# Reading mutations at a minibinder interface

The target is a nucleotidyltransferase family protein from Chloroflexota, possibly a single domain of it: MRAKLTLPPAHTQGLKRLVELIPPDKFCWVLTGSAGLRLQGVDLDVHDLDIQTDEQTIYVIEQNLSPFMQVPVHLWESSGMQSLEGKAEIEGIQVELLANLLHKRPNGSWVSFTDFSRRIWVEWDNLQLPVFPLEDEANAYEAMGRTHKVALIRKAIENCAMGRENA

The starting design is a 64-residue minibinder: MTRAEELVQAMRDARTARDFVRAYQALLPDSELPLLAELRRSGAFREMFDRQIERFRPEFEALR

In silico complex, binder last:
Amino acid sequence: MRAKLTLPPAHTQGLKRLVELIPPDKFCWVLTGSAGLRLQGVDLDVHDLDIQTDEQTIYVIEQNLSPFMQVPVHLWESSGMQSLEGKAEIEGIQVELLANLLHKRPNGSWVSFTDFSRRIWVEWDNLQLPVFPLEDEANAYEAMGRTHKVALIRKAIENCAMGRENA
Amino acid sequence: MTRAEELVQAMRDARTARDFVRAYQALLPDSELPLLAELRRSGAFREMFDRQIERFRPEFEALR
Repeated sequence: MRAKLTLPPAHTQGLKRLVELIPPDKFCWVLTGSAGLRLQGVDLDVHDLDIQTDEQTIYVIEQNLSPFMQVPVHLWESSGMQSLEGKAEIEGIQVELLANLLHKRPNGSWVSFTDFSRRIWVEWDNLQLPVFPLEDEANAYEAMGRTHKVALIRKAIENCAMGRENA
Repeated sequence: MTRAEELVQAMRDARTARDFVRAYQALLPDSELPLLAELRRSGAFREMFDRQIERFRPEFEALR
């Protein structure tokens, strides 16, 4: 699909550099969060570049981003969620790394909603960028209790179904 | 003592987030990925690494 909304210039430069450092045809990841959602037509302000990946790949990415890393990849747990997280800064833009996001169920077991086989590709600025379908993103944000973000995503899904988001 | 062992010791001895991150970032390109994976599975390294992450968490969060 083609990107539906643009990114600010600084994020554009940061994302191009990121693609050079961790090409998505060689490294398993998706662009998520505000930037990924905006490229799919969710009308929100862009903050960080959020990269979601798997446990093996996050450490390879960290090594490739080593001169830009500000927070080493580490295990983090809070509010019934667990993940591997790290932070870099590229072209003045914060880049958040996330892997193995797990949600604690009421019975005490952990569950993942991440399925990289569901990746789709967005054409943006002559690049191909991997994202998750908006339905998958909505489910993930709902599991995190981010109800406002879910509402924005579902509105964009509805607009796509009615053919208006391409305007 | 190997270069990697020196850098791990520097991470253990770091008194600031900056020194901890600098040592770790130097370790990353100086080591092969299989060696880093084995190091991360080491209980001693994991304990030190997690302790330093928690120690410096306020400084890391101030980067926002």

The target site runs from a helix bearing Tyr59, Glu62, Gln63 and Ser66, through a loop spanning Met69 to Val73, to His74 on a strand. Every structure and ranking here comes from prediction, not from measurement. Mutations are always in the binder, and each mutant is compared with the working design, the best so far.

## 1. L28A

Q: Leu28, in helix 2, rests against target Glu62, Gln63 and Ser66, with a backbone hydrogen bond to Gln63. How does alanine fare?

A: It ranks lower. The backbone bond survives, but the packing disappears, and binder Phe49 loses target Val73. A methyl group is probably too short to cover the target helix.

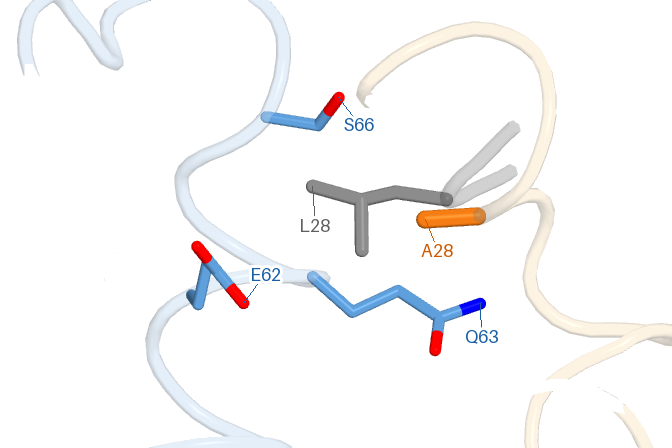
L28A beside target Glu62, Gln63 and Ser66, with the old side chain gray, the new one orange and target residues blue. Throughout, dashed lines are the polar contacts of just the one model drawn; the text counts only contacts that most of the models share.

## 2. Q25F and L33E

Q: Gln25, in helix 2, contacts target Met69, while Leu33, in helix 3, contacts target Gln63. What follows from phenylalanine and glutamate, respectively?

A: The mutant ranks far worse and has no reliably predicted placement. A bulky ring or a charge at a packing position could be responsible, but their effects cannot be separated.

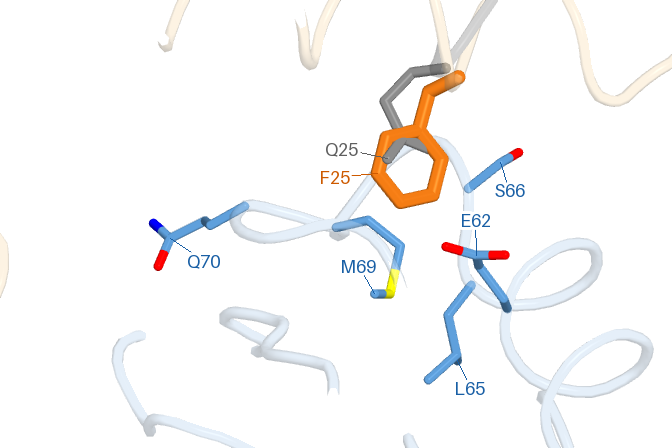
Q25F overlaid on the earlier pose, near target Glu62, Ser66 and Met69.

## 3. F20A and L28M

Q: In helix 2, Phe20 lies against target Pro72, and Leu28 against the target helix. What if they become alanine and methionine?

A: The pair comes out far behind in the prediction, with its docking uncertain. Losing the ring on Pro72 is a plausible cause, though methionine may contribute.

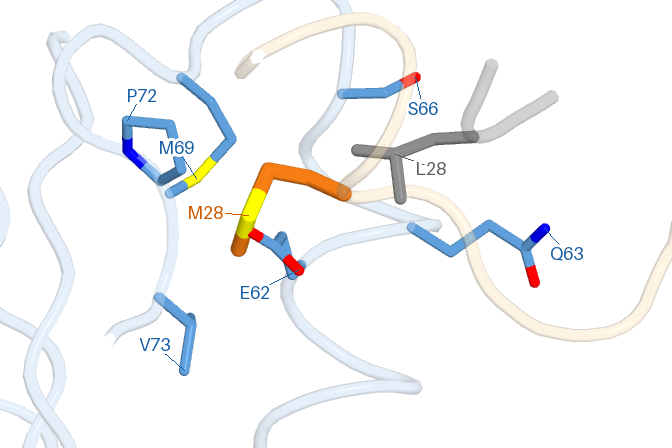
L28M overlaid on the earlier pose, near target Glu62, Gln63 and Ser66.

## 4. R40W and F49H

Q: Arg40, in helix 3, leans on target Tyr59 and forms a salt bridge with Glu62. Phe49, in helix 4, covers target Pro72, Val73 and His74. Can tryptophan and histidine stand in?

A: This mutant is far inferior by the score, and no trustworthy complex emerges. Removing the positive charge and making a packing ring more polar could each hurt.

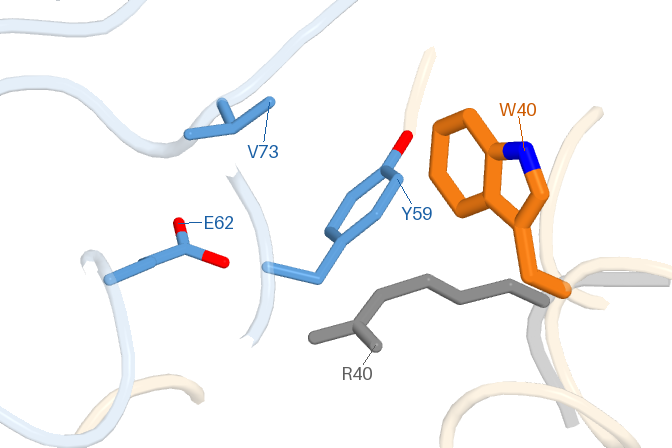
R40W overlaid on the earlier pose, near target Tyr59, Glu62 and Val73.

## 5. Q25R

Q: Gln25 touches only target Met69. What does the longer, positively charged arginine do?

A: It ranks better, and Q25R enters the working design. Arg25 keeps the Met69 contact and hydrogen-bonds to the target backbone at Ser66, Pro67 and Met69. Its guanidinium group likely suits the carbonyl oxygens exposed where the helix ends.

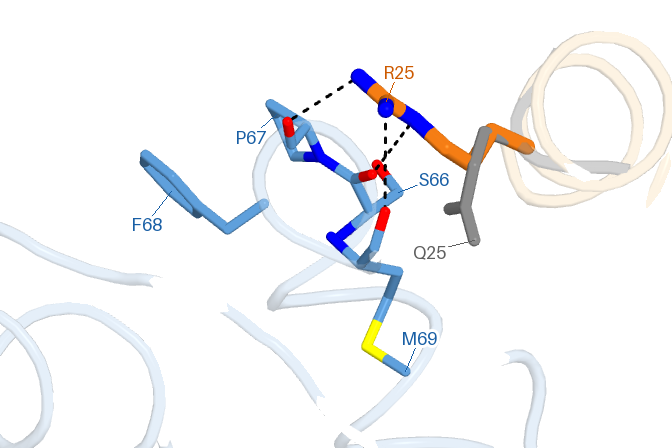
Q25R beside target Ser66, Pro67, Phe68 and Met69.

## 6. Y24F

Q: Tyr24, in helix 2, packs against target Glu62 and Pro72 and hydrogen-bonds to Glu62. What happens without its hydroxyl?

A: The mutation is predicted to be deleterious. Phe24 retains the packing but loses the hydrogen bond. Binder Leu63 gains target Lys87, while binder Val21 and Asp30 lose target Pro72 and Gln63, respectively. In this background, the hydroxyl may help settle the interface.

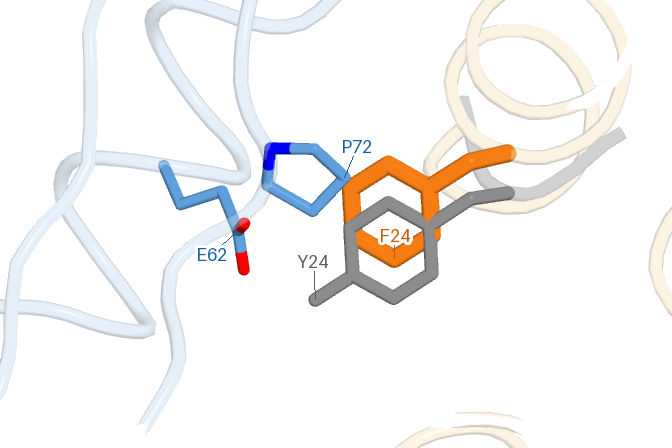
Y24F beside target Glu62 and Pro72.

## 7. Y24V and E54D

Q: Tyr24, spanning target Glu62 and Pro72, becomes valine. Glu54, in helix 4 and without a lasting target contact, becomes aspartate. How does the pair rank?

A: Far lower, with no dependable binding geometry. Valine probably cannot fill the ring's space, but aspartate, a poorer helix former, may share the blame.

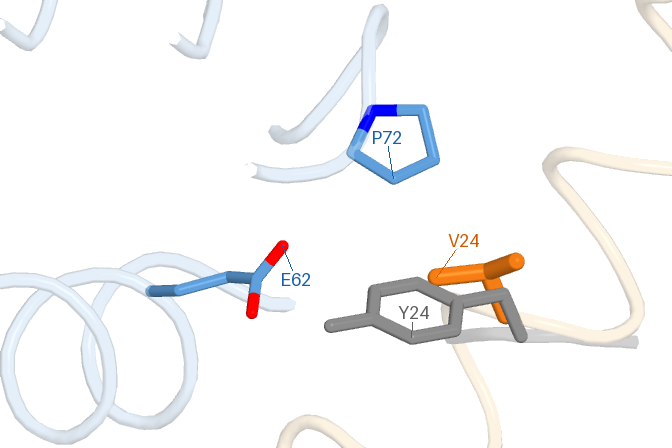
Y24V overlaid on the earlier pose, near target Glu62 and Pro72.

## 8. P29A and S31T

Q: Pro29, in helix 2, only grazes target Gln63. Ser31, in the following loop, has no consistent target contact in the working design. What do alanine and threonine bring?

A: The mutant comes out ahead in the prediction, and both mutations carry forward. Ala29 brushes target Ser66, Thr31 makes a backbone hydrogen bond to target Gln63, and binder Leu33 gains target Val60. Binder Asp30 and Leu63 lose target Gln63 and Gln70, respectively. The helix end and loop may sit more comfortably, though neither mutation can be credited alone.

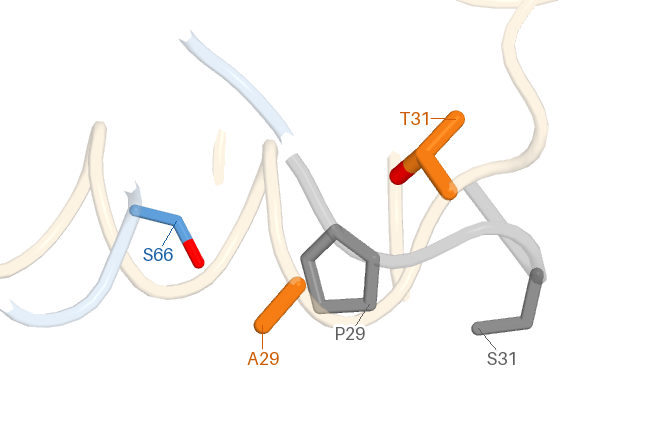
P29A and S31T, with target Ser66.

## 9. Y24L

Q: Tyr24 still bridges target Glu62 and Pro72. How does leucine compare?

A: It ranks far worse, and the binder's position becomes uncertain. Since phenylalanine preserves the packing, a flat aromatic ring seems to matter more than hydrophobicity alone.

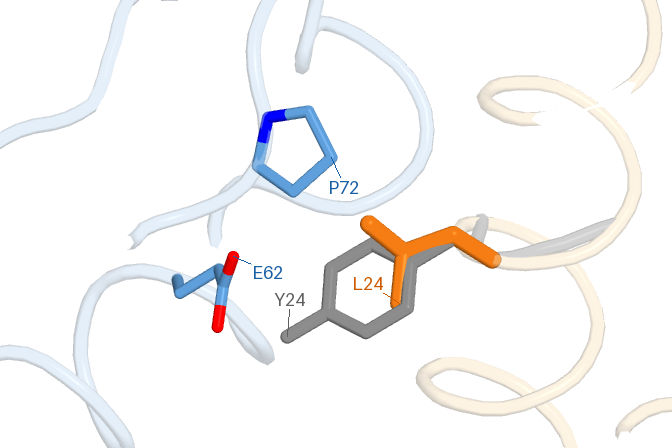
Y24L overlaid on the earlier pose, near target Glu62 and Pro72.

## 10. R40F

Q: Arg40 contacts target Tyr59 and pairs with Glu62. What is the effect of phenylalanine?

A: The mutant is inferior by the score. Phe40 still meets Tyr59, but the salt bridge is gone, and binder Phe49 loses target His74. Packing apparently cannot make up for the missing charge.

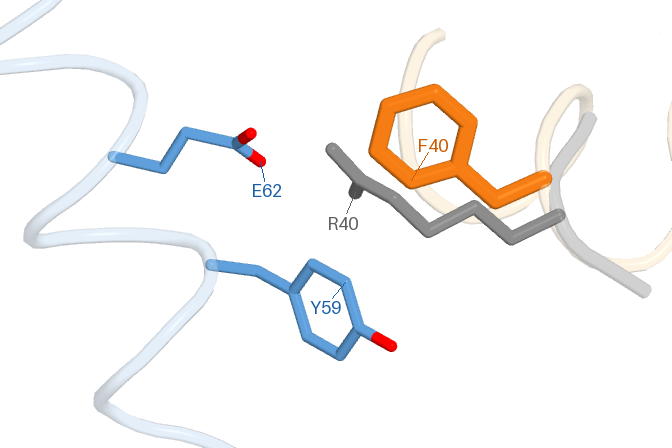
R40F beside target Tyr59 and Glu62.

## 11. F60I

Q: Binder Phe60, in helix 4, sits on target Val71 and Pro72. Where does isoleucine rank?

A: Far lower. Ile60 reaches only Val71, and binder Phe20 also loses Pro72. A hydrogen bond gained between binder Arg25 and the target's Pro67 backbone does not compensate. The larger ring probably holds together the hydrophobic cluster around Pro72.

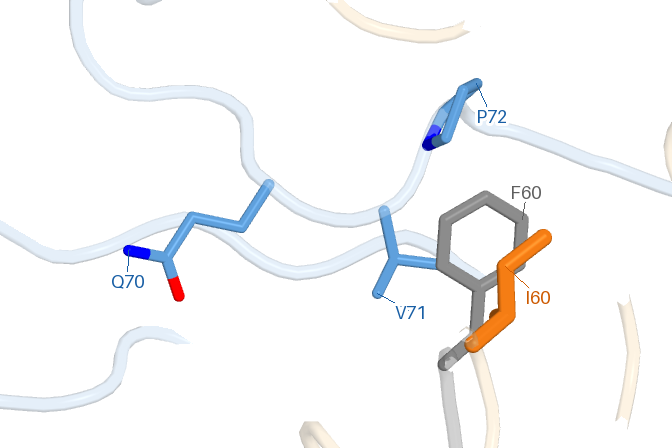
F60I beside target Gln70, Val71 and Pro72.

## 12. R40Q and I53Y

Q: Arg40, the partner of target Tyr59 and Glu62, becomes glutamine. Ile53, in helix 4 against target Pro72 and His74, becomes tyrosine. What results?

A: The mutant falls far behind in the prediction. Gln40 keeps Tyr59 but lacks the salt bridge. Tyr53 trades Pro72 for Val71 and hydrogen-bonds to His74. Binder Phe20 and Val21 lose target Pro72 and Gln70, while binder Leu28 and Leu36 replace Leu33 against target Gln63. Lost charge and crowding by tyrosine are both possible causes.

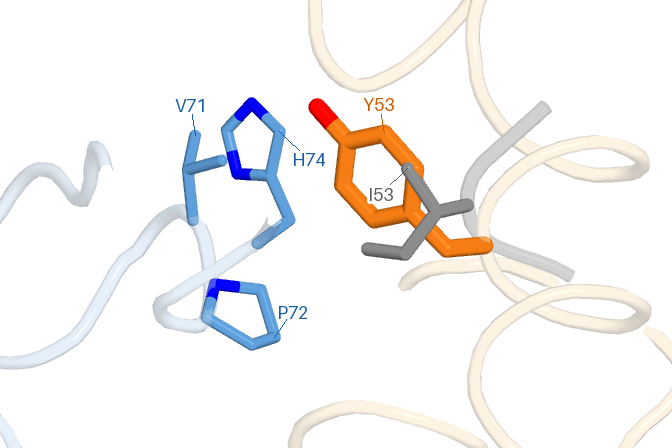
I53Y beside target Val71, Pro72 and His74.

## 13. L28K and R64K

Q: Leu28 now packs against target Glu62 and Ser66, with its backbone bonded to Gln63. Arg64, at the binder's C-terminus, has no stable target partner. What if both become lysine?

A: The pair ranks worse. Lys28 keeps Glu62 and the backbone bond but swaps packing on Ser66 for a hydrogen bond, while Lys64 stays unengaged. Among other shifts, binder Thr31 and Val21 lose target Gln63 and Gln70. Lysine may cover the helix less well than leucine, though this mutant cannot isolate that effect.

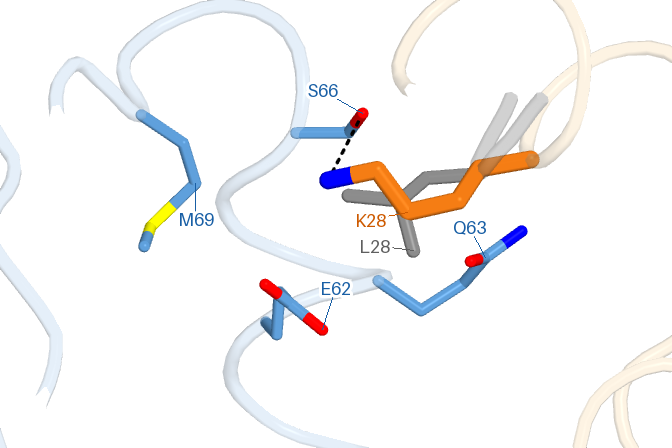
L28K beside target Glu62, Gln63, Ser66 and Met69.

## 14. L36M

Q: Leu36, in helix 3, makes only glancing contact with target Gln63. Does methionine change the ranking?

A: The mutation is predicted to be neutral and is not kept. Met36 remains just as peripheral, which probably explains the tolerance. Binder Phe20 loses target Pro72 without an evident cost.

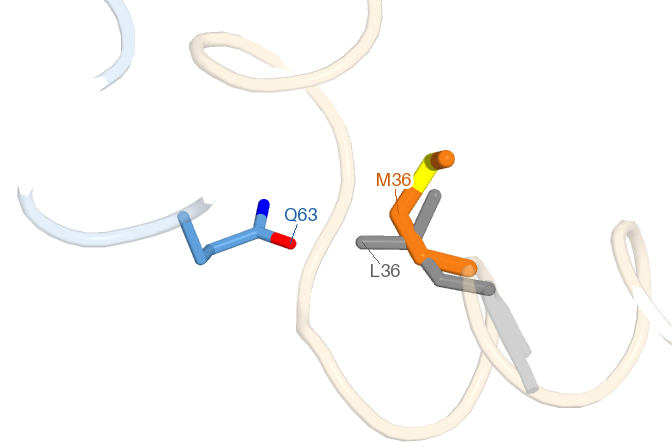
L36M beside target Gln63.

## 15. R64K

Q: Terminal Arg64 has no persistent hold on the target. How does lysine fare on its own?

A: It ranks about the same, so Arg64 stays. Lys64 touches target Gln94, apparently to little effect. This suggests that L28K caused most of the drop when the two were combined.

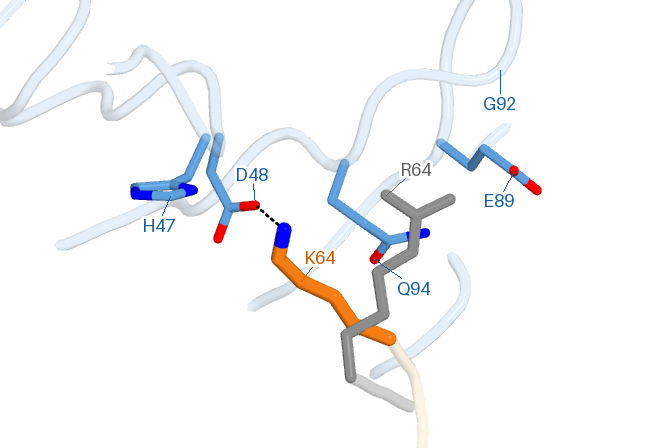
R64K near target Asp48, Glu89 and Gln94.

## 16. F49E

Q: Phe49 now lies against target Pro72 and His74. What does glutamate do there?

A: It ranks lower. Glu49 keeps Pro72 but loses His74. Binder Val21 also leaves Pro72, while binder Tyr24 and Leu28 pick up target Met69. A carboxylate is likely a poor substitute for a ring on this largely nonpolar patch.

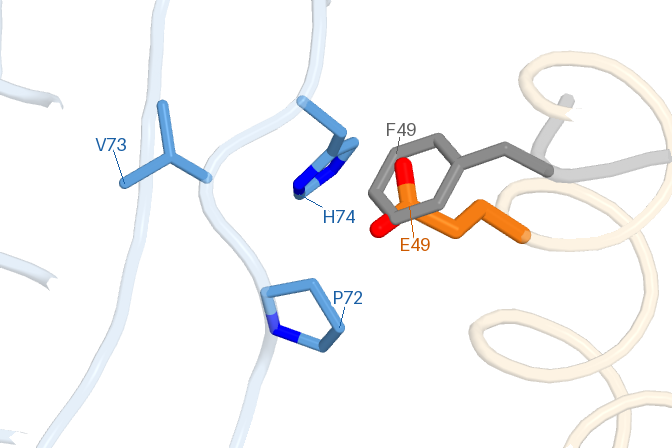
F49E beside target Pro72, Val73 and His74.

## 17. Y24F

Q: Tyr24 retains its packing on target Glu62 and Pro72 and its hydrogen bond to Glu62. How does phenylalanine fare with Ala29 and Thr31 present?

A: It comes out roughly level, and Tyr24 stays. The ring packs as before, the hydrogen bond vanishes, and binder Phe20 and Val21 lose target Pro72. The hydroxyl's value seems to depend on the background, for reasons the contacts do not reveal.

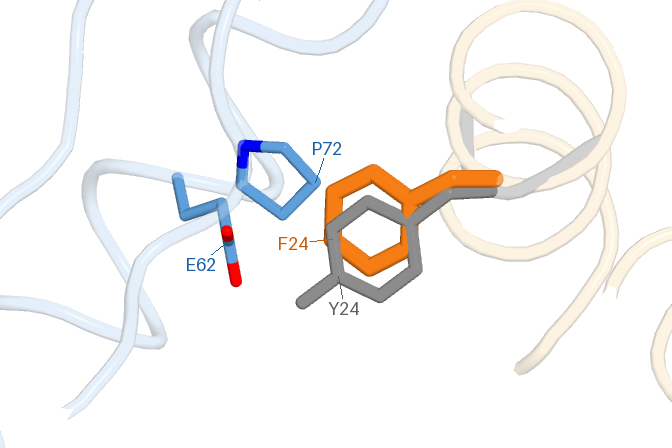
Y24F in the updated design, beside target Glu62 and Pro72.

## What this target wants

The best design carries Q25R, P29A and S31T, and ranks far higher than the start, with a confidently predicted interface: MTRAEELVQAMRDARTARDFVRAYRALLADTELPLLAELRRSGAFREMFDRQIERFRPEFEALR

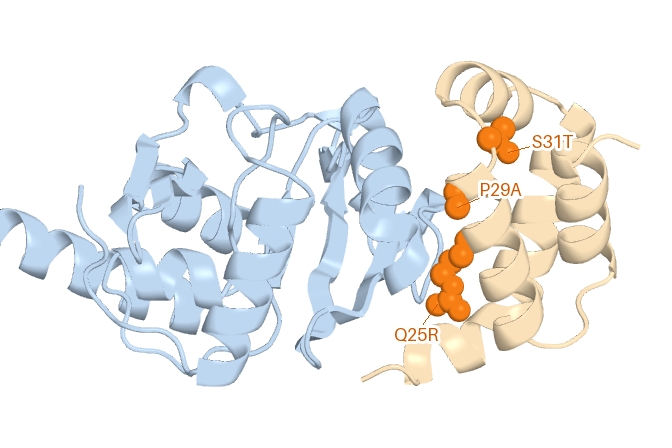
The final complex, with the target pale blue, the binder pale orange and side chains that differ from the start shown as orange spheres.

The predictions favor a hydrophobic cluster around target Pro72, built from binder Phe20, Val21, Tyr24, Phe49, Ile53 and Phe60. The clearest preferences are for aromatic rings at 24, 49 and 60, with tyrosine the safer choice at 24. Phe20 and Ile53 are changed only in pairs and Val21 not at all, so their requirements are less certain.

Along the target helix, the predictions favor binder Arg40 opposite Glu62, Leu28 for packing, and Arg25 reaching the backbone just beyond the helix end. Ala29 and Thr31 are favored together, while positions 36 and 64 tolerate the conservative swaps tried.

The changes to avoid, by these rankings, are aliphatic replacements at 24 or 60, glutamate at 49, loss of the charge at 40, and alanine or probably lysine at 28.